Interviewer: The target is a Sel1 repeat family protein from Pseudomonadaceae: MKSSTLQIAFFILSLTATKSFAEDNKLFEQANAAIKSGNCDTGIQILSELSSRNVPGALINLGNIYATGSCGEPDFGRADSLYKAAATLDVPIGHYQYGLLHFGDQSYDQDYDLVFKHWSRAFNQGMPIHYELSILYYKGLGTSKNPEKAESLLIEASSLGDEHAITLLNSFYQDKDGPLYKPEQ

The starting design is a 90-residue minibinder: GKEERIMEIILEVLPGAEYLKEKVSRLTDENLEELLEKLEKYLQFYRRLKEEFGGSGDYEELVEDFRKKFSRYVKSFLKERIEEIERRRR

How does it sit?

Designer: All structures and binding effects here are computed, not measured. On binder helix 3, K38 and Y42 reach target E156, F45 nestles among target P92, G126, M127 and P128, and F53 meets target I60 and I93. Helix 4 covers target P128 and L160.

Interviewer: What does R48S do?

Designer: Binder R48, on helix 3, touches target P92 and hydrogen-bonds to the D90 backbone. Serine ranks far better, giving a new running best. It keeps the P92 contact, and binder Q44 now meets target Q125. A smaller residue may let the helix settle more comfortably.

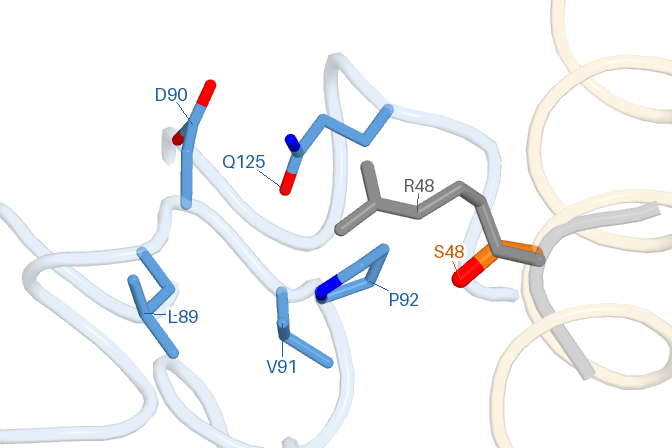
R48S, with the old side chain gray, the new one orange, and target residues including D90, P92 and Q125 blue. These views use one predicted model apiece and draw its polar contacts as dashes; the discussion ignores those that don't recur across predictions.

Interviewer: And G54K?

Designer: Binder G54 is a loop residue with no steady target contact. The mutation is predicted to be neutral and is not kept. Lysine only grazes target F28, probably too lightly to matter, while binder S76 picks up target S159.

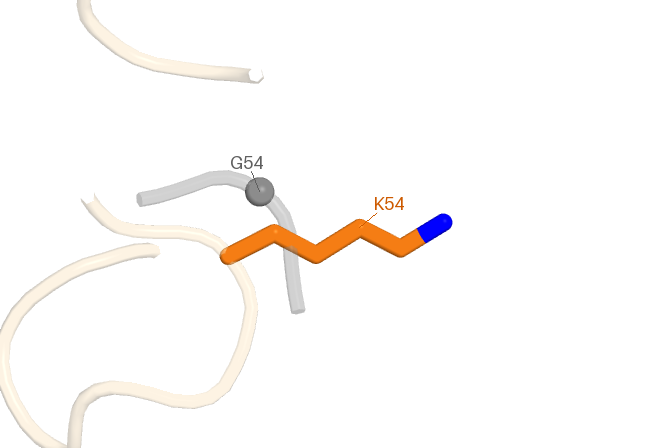
G54K, with no target residue close enough to draw.

Interviewer: What about F53D/K69R?

Designer: In the running best, F53 touches target F28, I60 and I93, and K69, on helix 4, touches target L160. The pair ranks far worse. Aspartate barely reaches F28, and binder F45 loses target I93. Arginine keeps L160 and adds packing and a backbone hydrogen bond at target P128. Losing hydrophobic cover plausibly outweighs this and other gains, but neither mutation is isolated.

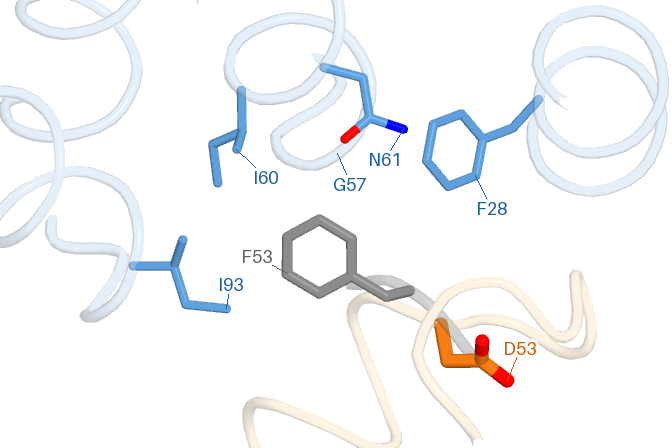
F53D beside target F28, I60 and I93.

Interviewer: How does K69T fare?

Designer: It replaces the lysine lying against target L160, and the design is expected to be a much weaker binder. Threonine touches both P128 and L160, but binder Y73 loses its backbone hydrogen bond with target S159. A short, branched residue may unsettle helix 4.

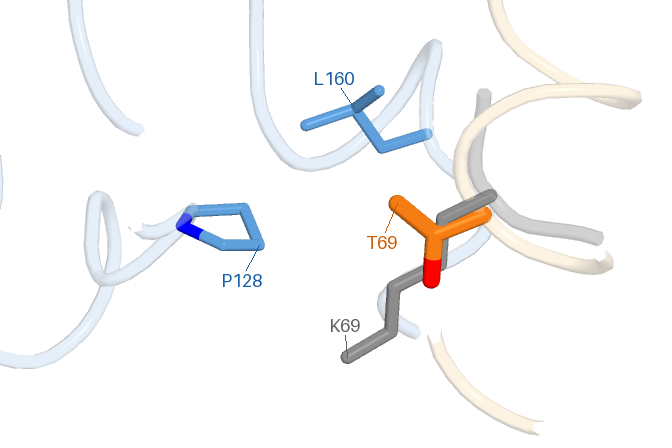
K69T beside target P128 and L160.

Interviewer: And D58E?

Designer: Binder D58 sits in a loop, without lasting target contact. The design ranks about level, so the running best stands. Glutamate hydrogen-bonds to target N61, but competition from water may leave little net gain.

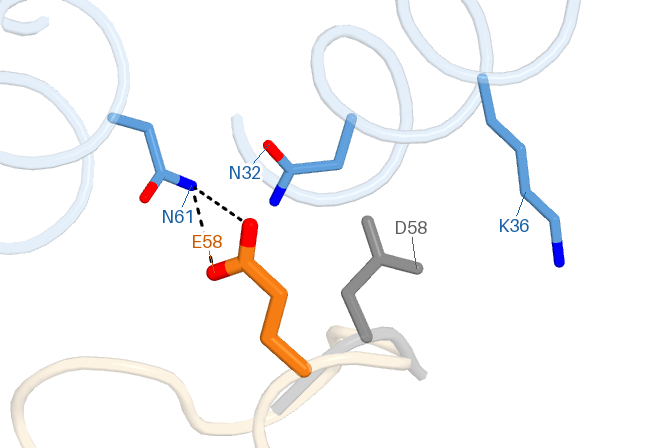
D58E near target N32, K36 and N61.

Interviewer: What happens with Y42S/Y59F?

Designer: Binder Y42 rests on target G126 and hydrogen-bonds to E156, while binder Y59, on helix 4, has no steady target partner. This design ranks far worse, and its placement on the target is uncertain. Losing Y42 is the likelier cause, though the pair cannot establish that.

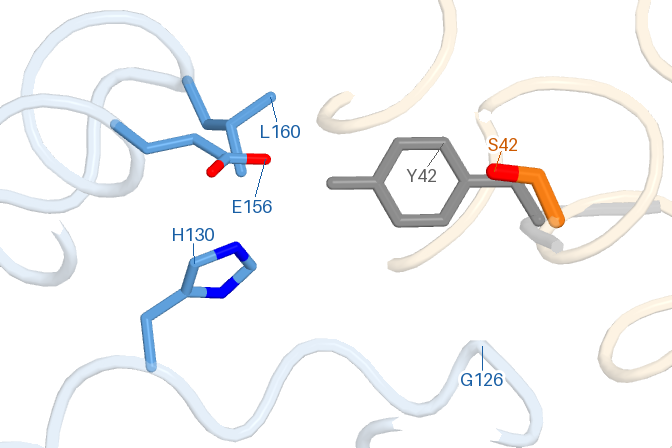
Y42S with target G126, H130, E156 and L160.

Interviewer: And Y42I alone?

Designer: It removes the same tyrosine from target G126 and E156, and is predicted to be strongly deleterious. Again, no reliable binding arrangement emerges. Hydrophobic character alone seems insufficient, so the ring's reach, its hydroxyl or both probably matter.

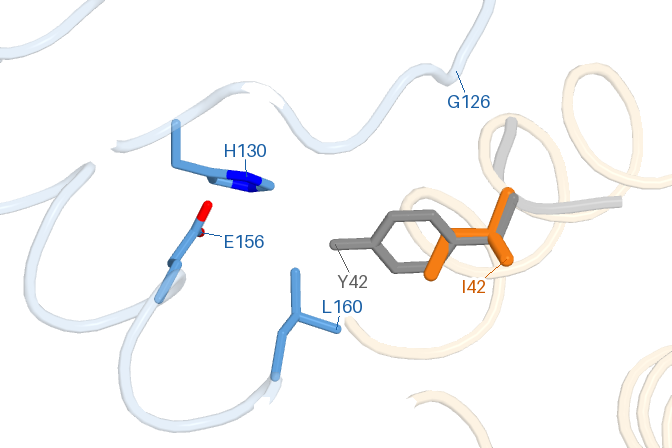
Y42I with target G126, H130, E156 and L160.

Interviewer: What does K69E do?

Designer: It reverses the charge of the binder residue touching target L160, and ranks far worse. Glutamate still touches L160, but binder F45 loses target I93. The acidic target may disfavor another negative charge. Taken with threonine, this suggests that lysine's length or positive charge is useful.

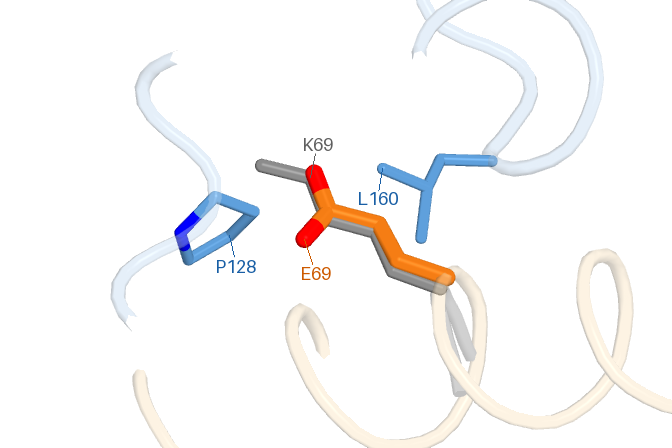
K69E beside target P128 and L160.

Interviewer: How about F66Y?

Designer: Binder F66, on helix 4, lies against target P128. The design is expected to be a weaker binder, although tyrosine keeps that contact and hydrogen-bonds to the target G126 backbone, and binder K69 also reaches P128. Stripping water from the hydroxyl may cost more than the bond repays.

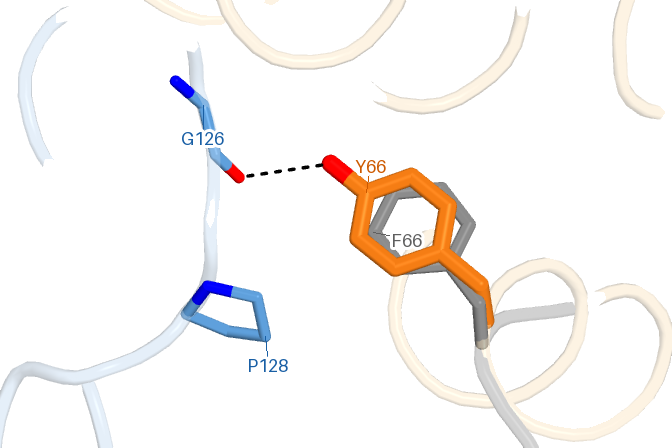
F66Y beside target G126 and P128.

Interviewer: And E52N?

Designer: Binder E52, on helix 3, currently touches target V91. Asparagine ranks better and joins R48S in the running best. It rests against target P56 instead. A shorter, uncharged polar group may suit the edge of this nonpolar patch.

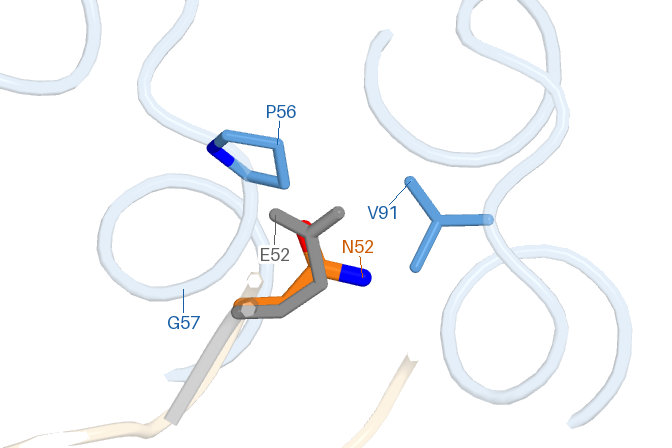
E52N near target P56, G57 and V91.

Interviewer: What about K41Y/G54E?

Designer: Binder K41, on helix 3, brushes target N124, Q125 and G126, and binder G54 now grazes target F28. The pair is predicted to be deleterious. Tyrosine packs against target F123, N124 and G126 and hydrogen-bonds to the F123 backbone, while glutamate merely grazes F28. Binder Y42 trades target G126 for H130 and L160. That shift may be costly, but either mutation could contribute.

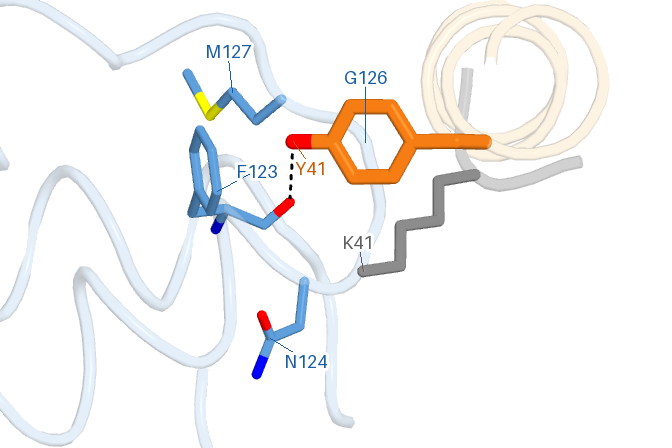
K41Y beside target F123, N124, G126 and M127.

Interviewer: And Y19E/G54K?

Designer: Binder Y19, on helix 2, makes no steady target contact, and G54 skims target F28. Together the mutations are predicted to be beneficial, and both enter the running best. Neither position gains contacts itself, but the binder G55 backbone hydrogen-bonds to target N32, and binder S56 meets F28. The loop may sit better. G54K was neutral before E52N was present, so neither mutation can take sole credit.

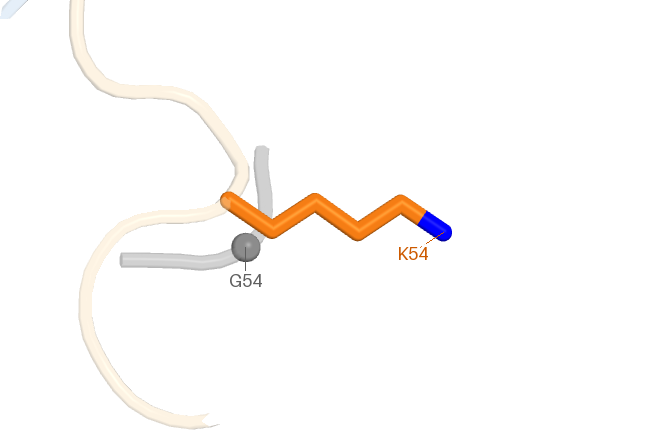
G54K, with no target residue near enough to show.

Interviewer: What happens with F45D?

Designer: Binder F45 touches target P92, I93, G126, M127 and P128, and shares a backbone hydrogen bond with Q125. Aspartate ranks far worse, and the binder cannot be placed with confidence. A small, charged group presumably cannot fill this largely nonpolar site.

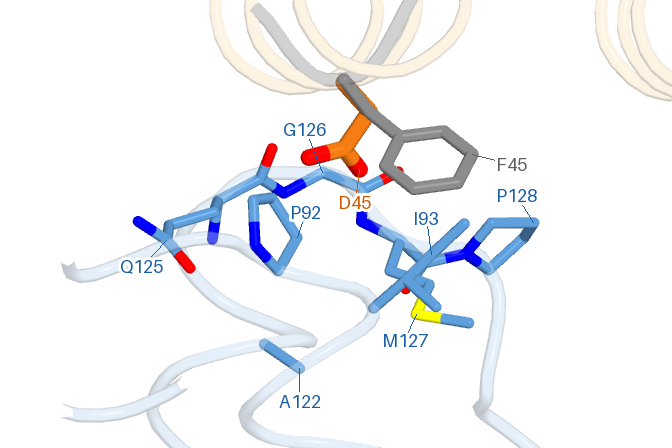
F45D laid onto the earlier design's pose, with target residues including P92, I93, M127 and P128.

Interviewer: How does K41Y fare alone?

Designer: The lysine only lightly touches target N124, Q125 and G126, yet replacing it ranks worse. Tyrosine again packs against target F123, N124 and G126 and bonds to the F123 backbone. Binder Y42 again leaves G126 for H130 and L160, and binder S76 loses target S159. The new ring seems to displace its neighbor.

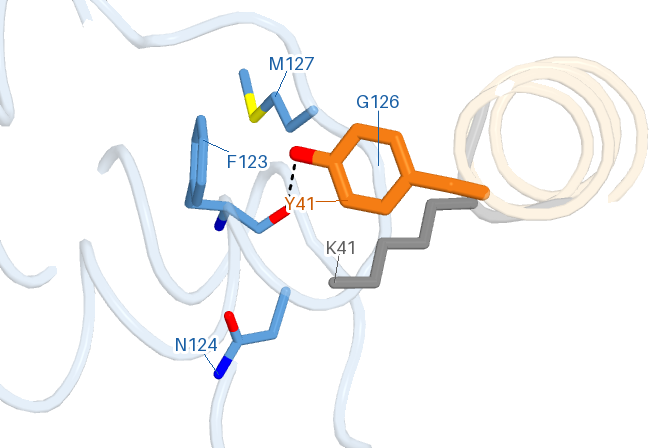
K41Y with target F123, N124, G126 and M127.

Interviewer: And N52M?

Designer: Binder N52 touches target P56. With methionine, the design is expected to be a weaker binder, despite keeping P56 and adding target V91 and I93. The contacts do not explain this, though the longer glutamate also ranks below asparagine.

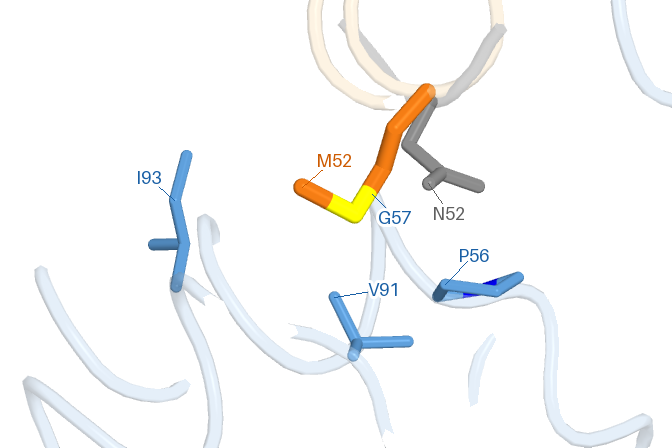
N52M near target P56, V91 and I93.

Interviewer: Which design is best overall?

Designer: Y19E/R48S/E52N/G54K, which ranks far better than the start and has a confidently predicted interface: GKEERIMEIILEVLPGAEELKEKVSRLTDENLEELLEKLEKYLQFYRSLKENFKGSGDYEELVEDFRKKFSRYVKSFLKERIEEIERRRR

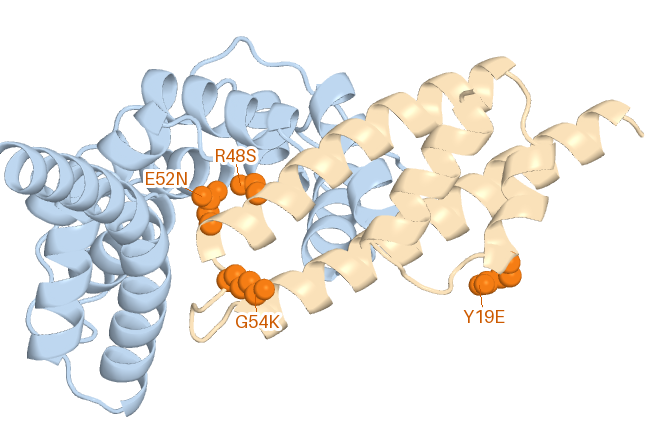
The final complex, with the target pale blue, the binder pale orange, and side chains that differ from the start as orange spheres.

Interviewer: What does this target want from a binder?

Designer: The predictions favor an aromatic core: binder F45 between target P92 and P128, Y42 spanning target G126 and E156, F66 on target P128, and probably F53 on target I60 and I93. They favor lysine at binder position 69, beside target L160. Binder K38 pairs with target E156, and binder R72 and Y73 help cover L160, though these three are untested.

Around that core, they favor small, uncharged polar residues, with serine at binder position 48 and asparagine at 52, along with E19 and K54 as a pair. They disfavor acids at 45, 69 and probably 53, threonine at 69, loss of the ring at 42, and tyrosine at 41 or 66. Extra contacts alone do not assure a better prediction, particularly when they disturb existing ones.